# Mutations in a nanobody directed at a DUF4258 domain

An isoleucine, surrounded by binder side chains, marked the centre of the site on the target, a DUF4258 domain-containing protein from Coriobacteriia. All structures and outcomes were computed rather than measured, with binding inferred from models of the complex.

Target sequence: MEKVIVLDRVTERHPDVSKQDAADAWNNCITCMPAYKGDPDRYLAIGADSKGRLIELVVVRKEGGLWLVIHGQTPPQESIKRLLGFGRRKK

Starting nanobody (VHH), numbered sequentially rather than by an antibody scheme: QVQLVESGGGSVQAGGSLRLSCAASGSTSGIRTMGWYRQAPGKQRELVAAINRGGNTYYADFVKGRFTISRDNAKNTVYLQMNSLKPEDTAVYYCKALVLYRGVRATPYQYWGQGTQVTVSS

Predicted starting complex, target first:
Amino acid sequence: MEKVIVLDRVTERHPDVSKQDAADAWNNCITCMPAYKGDPDRYLAIGADSKGRLIELVVVRKEGGLWLVIHGQTPPQESIKRLLGFGRRKK
Amino acid sequence: QVQLVESGGGSVQAGGSLRLSCAASGSTSGIRTMGWYRQAPGKQRELVAAINRGGNTYYADFVKGRFTISRDNAKNTVYLQMNSLKPEDTAVYYCKALVLYRGVRATPYQYWGQGTQVTVSS
């Protein structure tokens, strides 16, 4: 389990994502990539929380194995799912 | 640092079953999540299923209970049992591992297998 701190803004901006939901999603990260080319510590990710939801995250790597979650939302934006290789659902 | 070797692909009639395997070797202690993706010609790659170190699973909605992902922790191997296969399941299936090594500055790495073809005839 990684050390995770979740910013208050995550729950303030998306109240349906608790701090625990965001932390669970990072600990159950399915895929991630660097979020910005000039910032090697910032990652865009999608993980699954304990409620079975996909959570879109932005996380920042810190020293000592610590990760800071600065954004979390559900469902993930379709553009973000495409960028991270989730693709569209077939019907 | 992590090598993934897939097996179990092939051709099957609609309604049939296949079991895919993905064995991980190398520096496997940092593997957090393993999963299966698929890509049909001309289509974007899509997640099929994932399983984390603790056994928690995720399935894409199109799976609808037809596929089961499982993990043998002792062998660092994940399996995808695919039942009730349909022609639209035809694709190259890729194994992926998300690895996060412990240390002062943890860095996530992602490793892919070579892919295995699954072909479902109607």

That isoleucine, target Ile30, packed against binder Leu47 (framework) and Ala50 and Tyr58 (CDR2). CDR3 bonded to the same strand and reached target Tyr43, Arg61 and Trp67. Each mutant was built on and compared with the current lead, initially the starting design. Below, mutated residues belong to the binder, and the residues they contact belong to the target.

1. Asn52 to Gln and Asn56 to Ser changed CDR2, where Asn52 hydrogen-bonded to and packed against Asn28, and Asn56 only grazed it. Predicted affinity was severely compromised. No reliable pose emerged. The longer Gln may have misplaced its amide, although Ser56 could also have contributed.

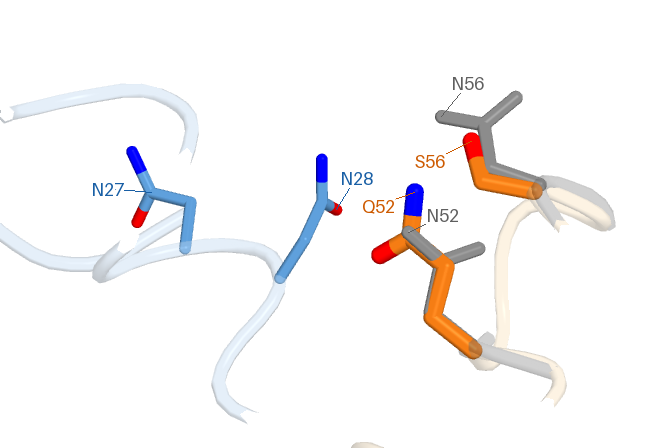
Asn52 to Gln and Asn56 to Ser, overlaid on the earlier pose near target Asn27 and Asn28, with old side chains gray, new ones orange and target residues blue. Throughout, dashed lines are the polar contacts of just the one model drawn; a bond that most other predictions lack is treated as absent in the text.

2. Thr107 to Arg and Pro108 to Ala altered CDR3. Thr107 had hydrogen-bonded to Arg61, while Pro108 rested on Cys32, Tyr43 and Trp67. Per the model, the pair probably lowered affinity greatly. Arg107 placed a positive charge beside Arg61, Ala108 reached only Tyr43, and binder Leu47 and Ala50 lost Ile30. Repulsion and reduced packing were both plausible causes.

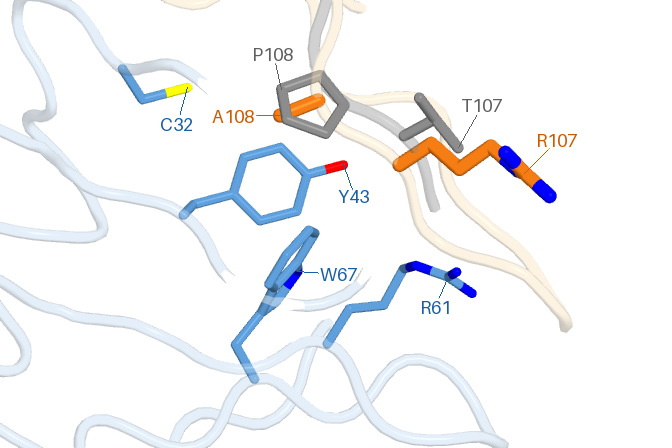
Pro108 to Ala and Thr107 to Arg, with target Cys32, Tyr43, Arg61 and Trp67.

3. Asn56 to Lys was paired with Arg105 to Leu in CDR3. Asn56 had brushed Asn28, and Arg105 lay near the like-charged Arg61. Introduced into this binder, the pair was roughly neutral for predicted binding and was not retained. Lys56 packed on Asn28 and bonded to the Asp49 backbone, while Leu105 packed on Arg61 and Glu63. These added contacts did not explain the unchanged result.

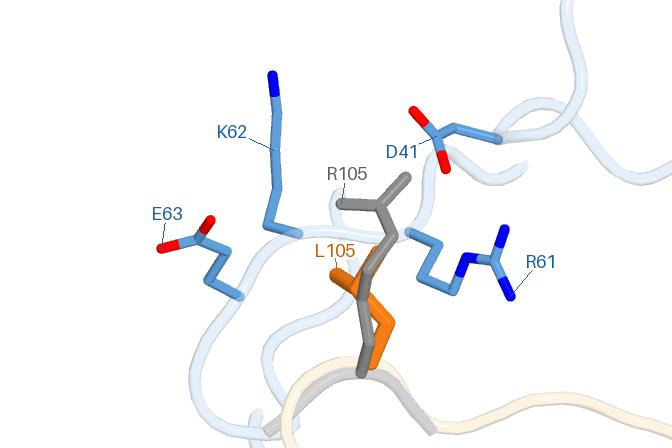
Arg105 to Leu, with target Asp41, Arg61, Lys62 and Glu63.

4. Thr33 to Ser in CDR1 accompanied Tyr58 to Leu. Thr33 had hydrogen-bonded to the Cys29 backbone, and Tyr58 covered Ile30 and Leu54. Modelled affinity was heavily compromised. The complex could not be placed with confidence. Ser retains a hydroxyl and Leu is hydrophobic, but both are smaller than their predecessors and may have fitted loosely.

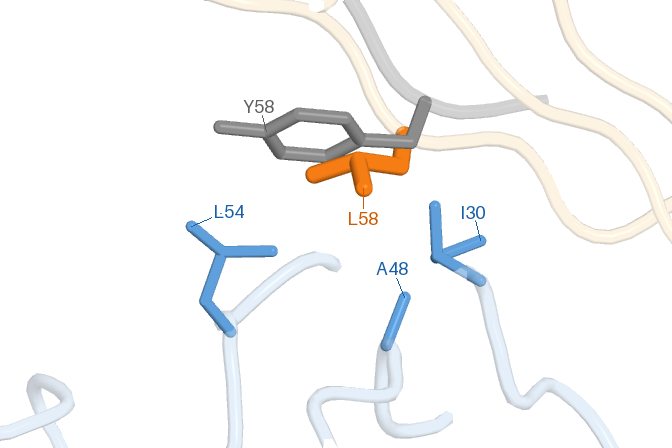
Tyr58 to Leu, with target Ile30, Ala48 and Leu54.

5. Asn56 to Ser and Gly103 to Arg (CDR3) replaced residues lightly touching Asn28 and Gly65, respectively. The model indicated that they probably lowered affinity. Neither new residue held a steady contact. So little was lost that the contacts offered no clear explanation, though replacing glycine can restrict a loop.

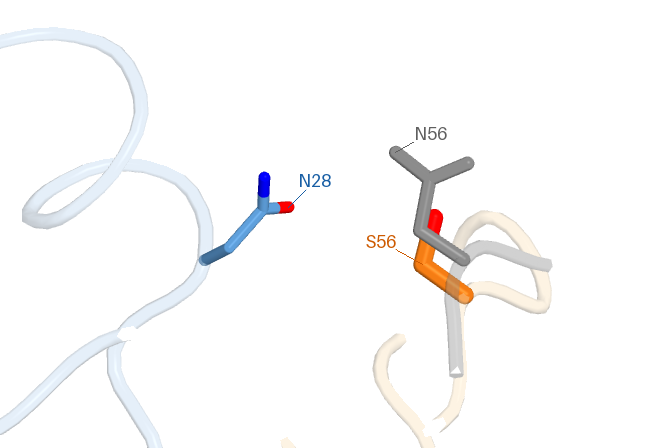
Asn56 to Ser, with target Asn28.

6. Asn56 to His, at the fringe of Asn28, was combined with Leu98 to Ile in CDR3, where Leu packed on Cys29. Together they were a major setback for predicted binding. His56 bonded to the Asp49 backbone, and Ile98 moved onto Ile30 and Thr31. Isoleucine branches closer to the backbone and may have suited this strand less well, but its effect was not isolated.

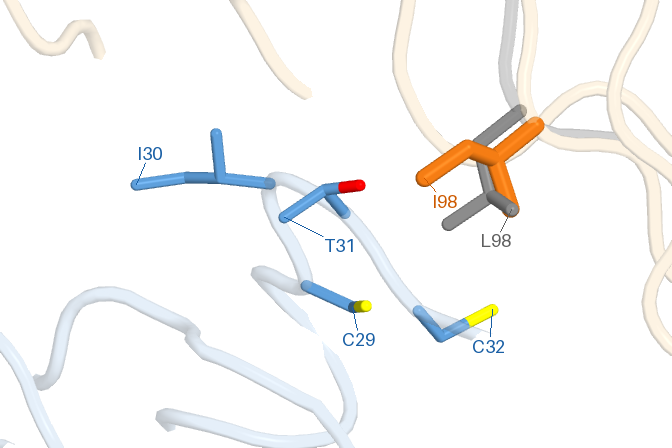
Leu98 to Ile, with target Cys29, Ile30, Thr31 and Cys32.

7. Arg105 to Tyr removed the charge near Arg61, and Pro108 to Ile replaced the ring lying on Cys32, Tyr43 and Trp67. Computed affinity was strongly compromised. Tyr105 found no stable partner, and binder Thr107 lost its bond to Arg61. Ile108 kept proline's contacts and added Trp26, suggesting that proline's hold on loop shape may have mattered beyond packing.

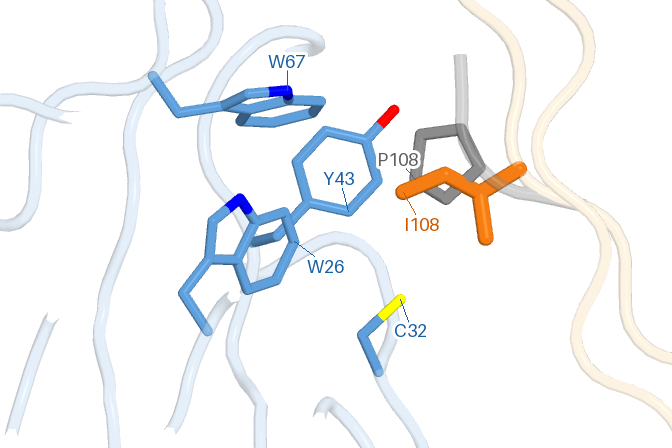
Pro108 to Ile, with target Trp26, Cys32, Tyr43 and Trp67.

8. Tyr58 to Ile and Arg105 to Gly changed the residues over Ile30 and Leu54 and beside Arg61. According to the model, affinity probably fell. Ile58 kept both partners and added Phe86, while Gly105 skimmed Asp41. However, the pose shifted, breaking bonds from binder Lys96 to Thr31 and Thr107 to Arg61. Those losses may have outweighed the extra packing.

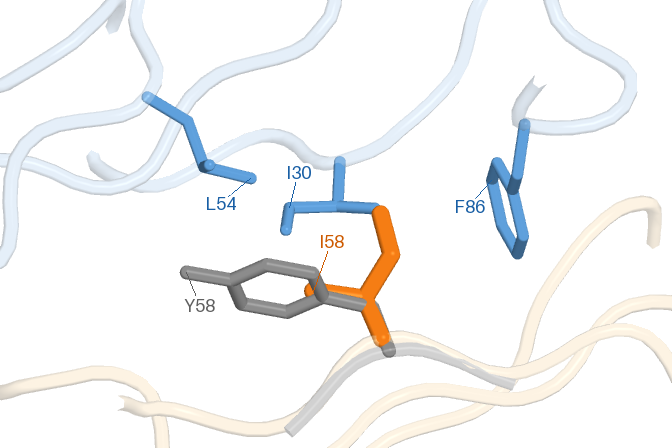
Tyr58 to Ile, with the old binder overlaid on the new pose beside target Ile30, Leu54 and Phe86.

9. Asn52 to Gln lengthened the amide bonded to Asn28, and Leu98 to Val shortened the side chain on Cys29. The combination was a large setback for expected binding. It gave no dependable pose. Both Gln52 mutants had now behaved this way, consistent with a need for the shorter amide, although each carried a second mutation.

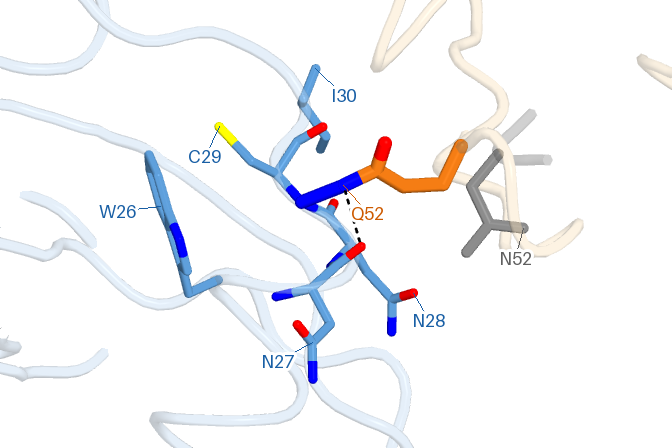
Asn52 to Gln, with target Trp26, Asn27, Asn28, Cys29 and Ile30.

10. Arg32 to Tyr in CDR1 and Tyr58 to Asn replaced residues that formed a salt bridge with Glu2 and packed on Ile30 and Leu54, respectively. Predicted affinity was badly compromised. The binding position was left uncertain. Tyr cannot supply the positive charge, and a small polar Asn probably covered the hydrophobic patch poorly.

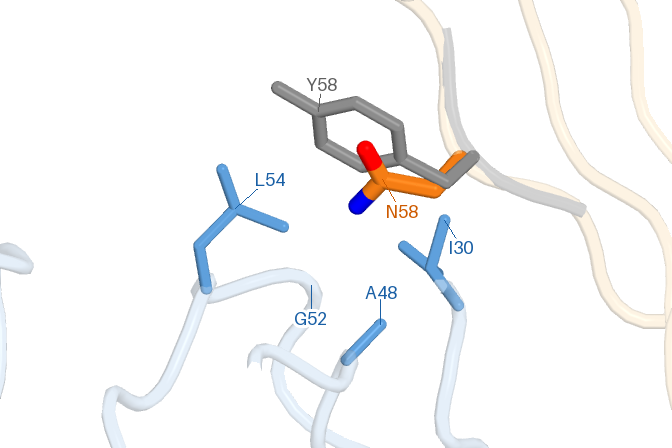
Tyr58 to Asn, overlaid on the earlier pose near target Ile30, Ala48, Gly52 and Leu54.

11. Tyr58 to Val, over Ile30 and Leu54, came with Ala106 to Phe in CDR3, where the backbone bonded to Arg61. Per the model, these probably lowered affinity sharply. No convincing complex formed. Val may have been too short to cover the patch, or Phe too bulky for the loop's position.

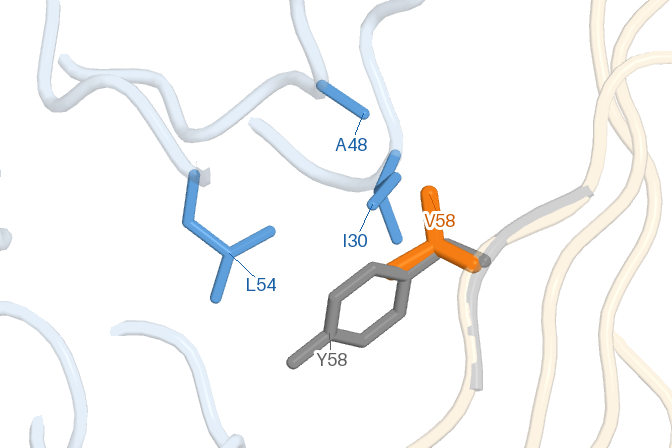
Tyr58 to Val, overlaid on the earlier pose near target Ile30, Ala48 and Leu54.

12. Arg105 to Leu, beside Arg61, was combined with Gln110 to Asn in CDR3, where Gln bonded to Thr31 and the Cys32 backbone. The pair improved predicted binding and became the current lead. Leu105 packed on Arg61 and Glu63, and Asn110 kept only the Cys32 bond. Binder Tyr37 gained packing on Phe86, Asn56 a bond to Asn28, and Leu98 contact with Cys32. Relief of repulsion may have helped, but Leu105 had brought no net gain alongside Lys56, so neither mutation could take sole credit.

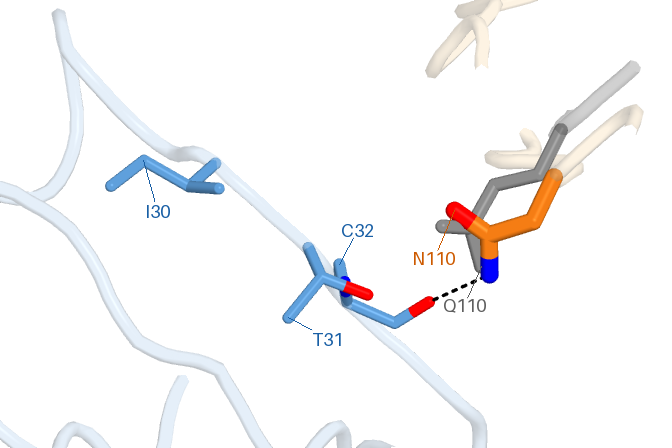
Gln110 to Asn, with target Ile30, Thr31 and Cys32.

13. Leu98 to Glu and Arg102 to Gln changed CDR3. Leu98 now lay along Cys29 through Cys32, whereas Arg102 grazed Met1 and Glu2. Modelled affinity was compromised. Glu98 reached only Cys29 and Ile30, and Gln102 remained peripheral. Binder Arg32 lost its salt bridge, and Tyr37 and Leu47 lost Phe86 and Ile30, respectively. A carboxylate was probably ill suited to this largely nonpolar stretch.

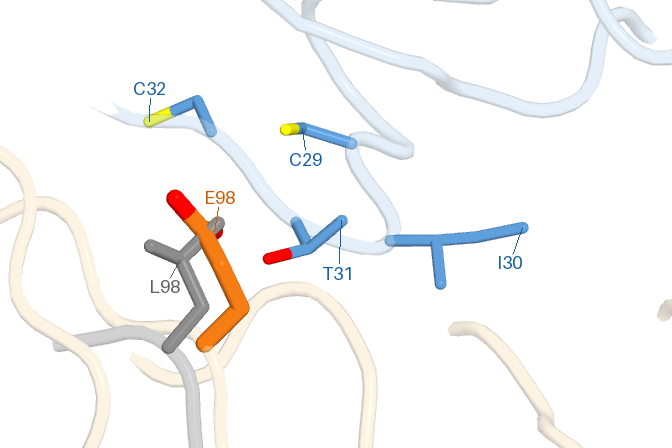
Leu98 to Glu, with target Cys29, Ile30, Thr31 and Cys32.

14. Arg102 to Val and Leu105 to Pro replaced a residue skimming Met1 and Glu2 and one packed on Arg61 and Glu63. In the model, the pair probably boosted affinity, and this mutant became the current lead. Val102 only brushed Glu2, Arg61 and Trp67, as Pro105 did Pro40, Asp41 and Tyr43. Binder Leu100 gained packing on Trp26 and Ala106 on Tyr43, while a backbone bond to Arg61 passed from Ala106 to Gly103. Binder Arg32 lost its salt bridge. The benefit seemed indirect, perhaps arising from a reshaped CDR3.

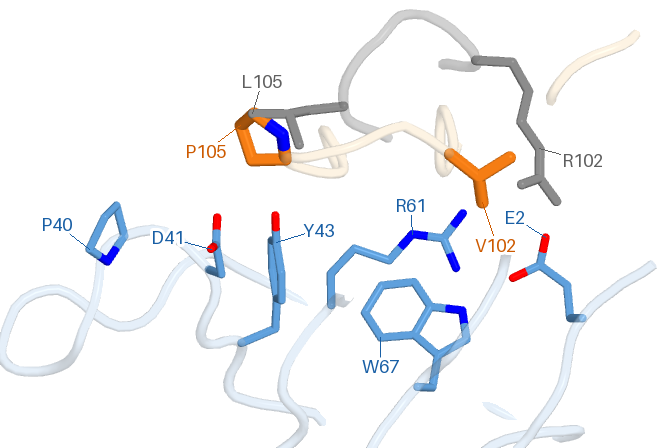
Leu105 to Pro and Arg102 to Val, with the old binder overlaid on the new pose near target Glu2, Pro40, Asp41, Tyr43, Arg61 and Trp67.

15. Leu100 to Pro and Val104 to Thr altered CDR3 residues packed on Trp26 and Glu63, respectively. They were a severe setback for computed binding. Pro100 scarcely reached Trp26 and Trp67, and Thr104 had no steady partner. The pose shifted, and despite new packing by binder Tyr101 and Pro105, framework contacts with Leu54, Phe86 and Gly87 disappeared. Weaker hydrophobic anchoring of the loop may have been responsible.

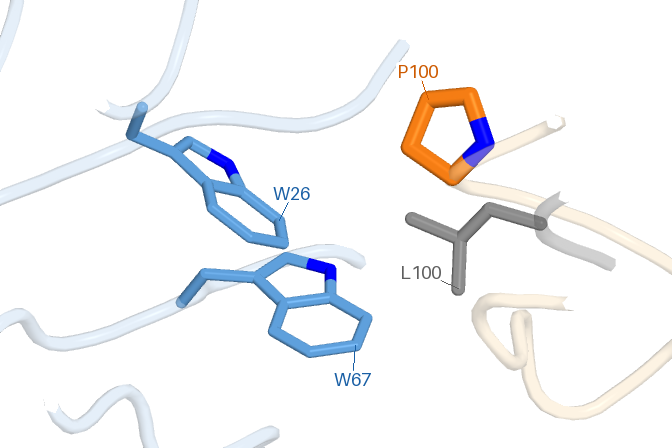
Leu100 to Pro, with target Trp26 and Trp67.

16. Tyr58 to Arg and Pro108 to Asn replaced the rings packed on Ile30, Ala48 and Leu54 and on Cys32, Met33, Pro34 and Tyr43, respectively. Predicted affinity was greatly compromised. The binder adopted a different pose, with Arg58 against Met33, Pro34, Tyr36 and Leu83, and Asn108 against Trp26 and Trp67. Polar residues at two hydrophobic contacts probably undermined the original arrangement.

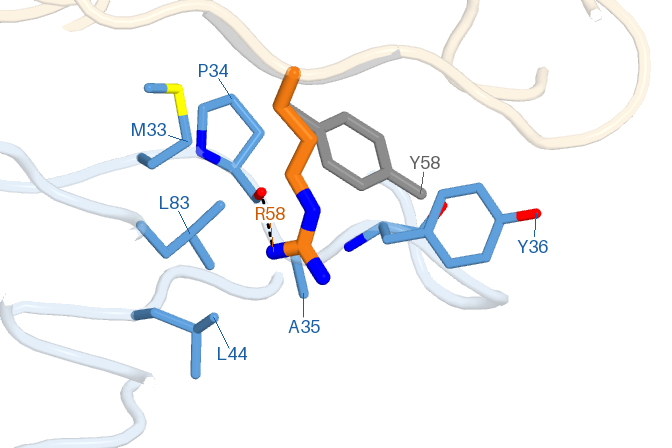
Tyr58 to Arg, with the old binder overlaid on the new pose near target Met33, Pro34, Tyr36 and Leu83.

17. Asn52 to Arg and Leu98 to Lys changed the residue bonded to Asn28 and the one packed on Cys29, Thr31 and Cys32. By the model's estimate, affinity probably dropped steeply. No trustworthy pose was obtained. Long, charged side chains may have been difficult to accommodate against this uncharged segment.

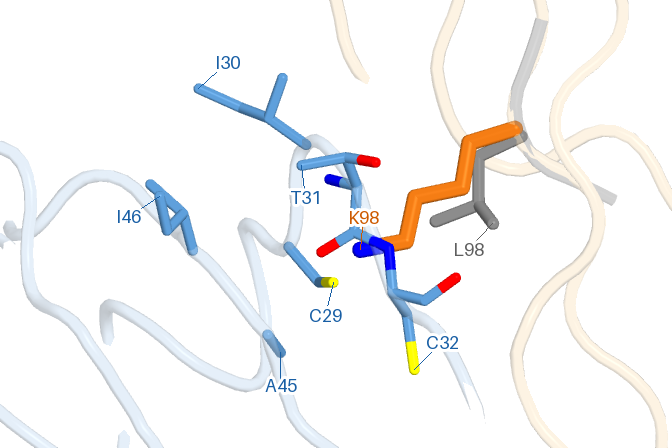
Leu98 to Lys, overlaid on the earlier pose near target Cys29, Ile30, Thr31 and Cys32.

18. Thr33 to Arg accompanied Leu98 to Pro. Thr33 had bonded to the Cys29 backbone and touched Ile30, while Leu98 packed on Cys29, Thr31 and Cys32. The pair was a major setback for modelled binding. The complex remained poorly defined. Arg may have crowded the strand, and Pro may have distorted the base of CDR3.

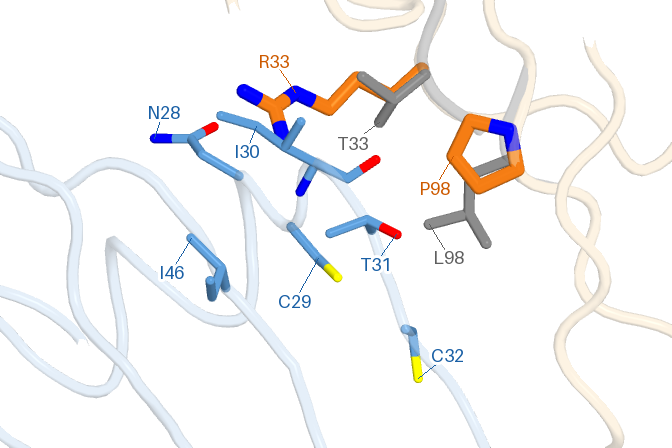
Thr33 to Arg and Leu98 to Pro, overlaid on the earlier pose near target Asn28 through Cys32.

19. Asn56 to His and Leu100 to Thr replaced residues that bonded to Asn28 and packed on Trp26, respectively. Expected affinity was severely compromised. His56 merely brushed Asn28, and Thr100 held no steady contact. The pose shifted, with binder Tyr37 losing Phe86, Leu47 losing Leu54 and Gly103 losing Arg61. As with Pro100, lost packing on Trp26 was a plausible contributor.

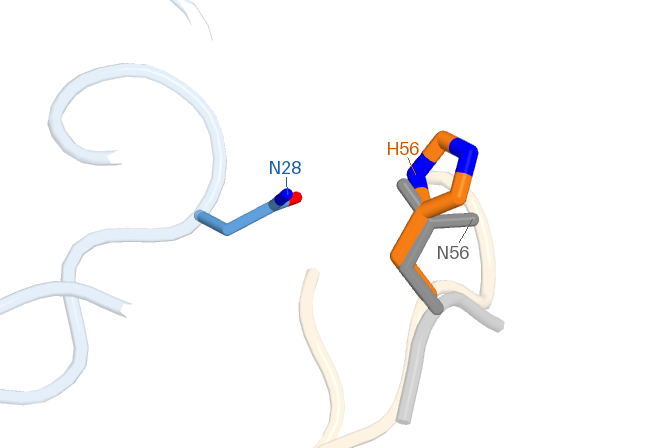
Asn56 to His, with target Asn28.

The best design overall was mutant 14, which carried Arg102 to Val, Arg105 to Pro (by way of Leu) and Gln110 to Asn. Its predicted binding was far better than that of the starting design, and its interface was modelled with confidence.

Final sequence: QVQLVESGGGSVQAGGSLRLSCAASGSTSGIRTMGWYRQAPGKQRELVAAINRGGNTYYADFVKGRFTISRDNAKNTVYLQMNSLKPEDTAVYYCKALVLYVGVPATPYNYWGQGTQVTVSS

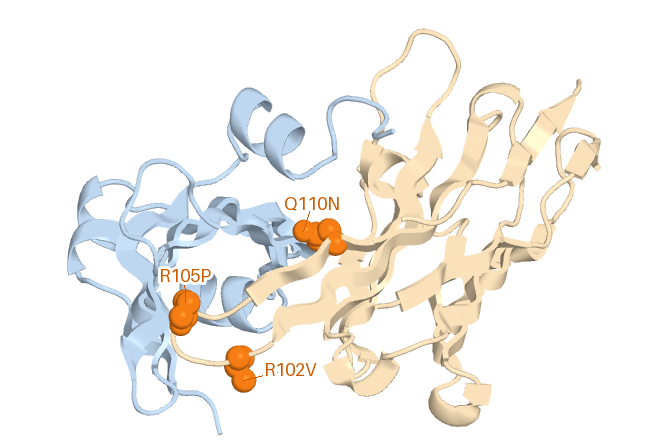
The whole final complex, with the target pale blue, the binder pale orange and side chains differing from the start as orange spheres.

Because mutations came in pairs, preferences at single positions remained inferences. The predictions favored close coverage of target Asn28 through Cys32. Small polar binder residues supplied hydrogen bonds: Asn52 and Asn56 to Asn28, Thr33 to the Cys29 backbone, and Asn110 to Thr31 and the Cys32 backbone. Binder Lys96 also bonded to this strand. Hydrophobic binder residues supplied the packing: Leu98 along the strand, Leu47, Ala50 and the aromatic Tyr58 around Ile30, and Tyr37 on Phe86.

In CDR3, the predictions favored Leu100 against target Trp26, a small Ala106 against Tyr43 and Trp67, and Pro108 against Cys32 through Pro34 and Tyr43. Uncharged Val102 and Pro105 suited the loop, which met target Arg61 through its backbone. The salt bridge to target Glu2 appeared dispensable. The changes to avoid were longer side chains at binder position 52, loss of the ring at 58 or 108, replacement of leucine at 98 or 100, and added positive charge beside target Arg61.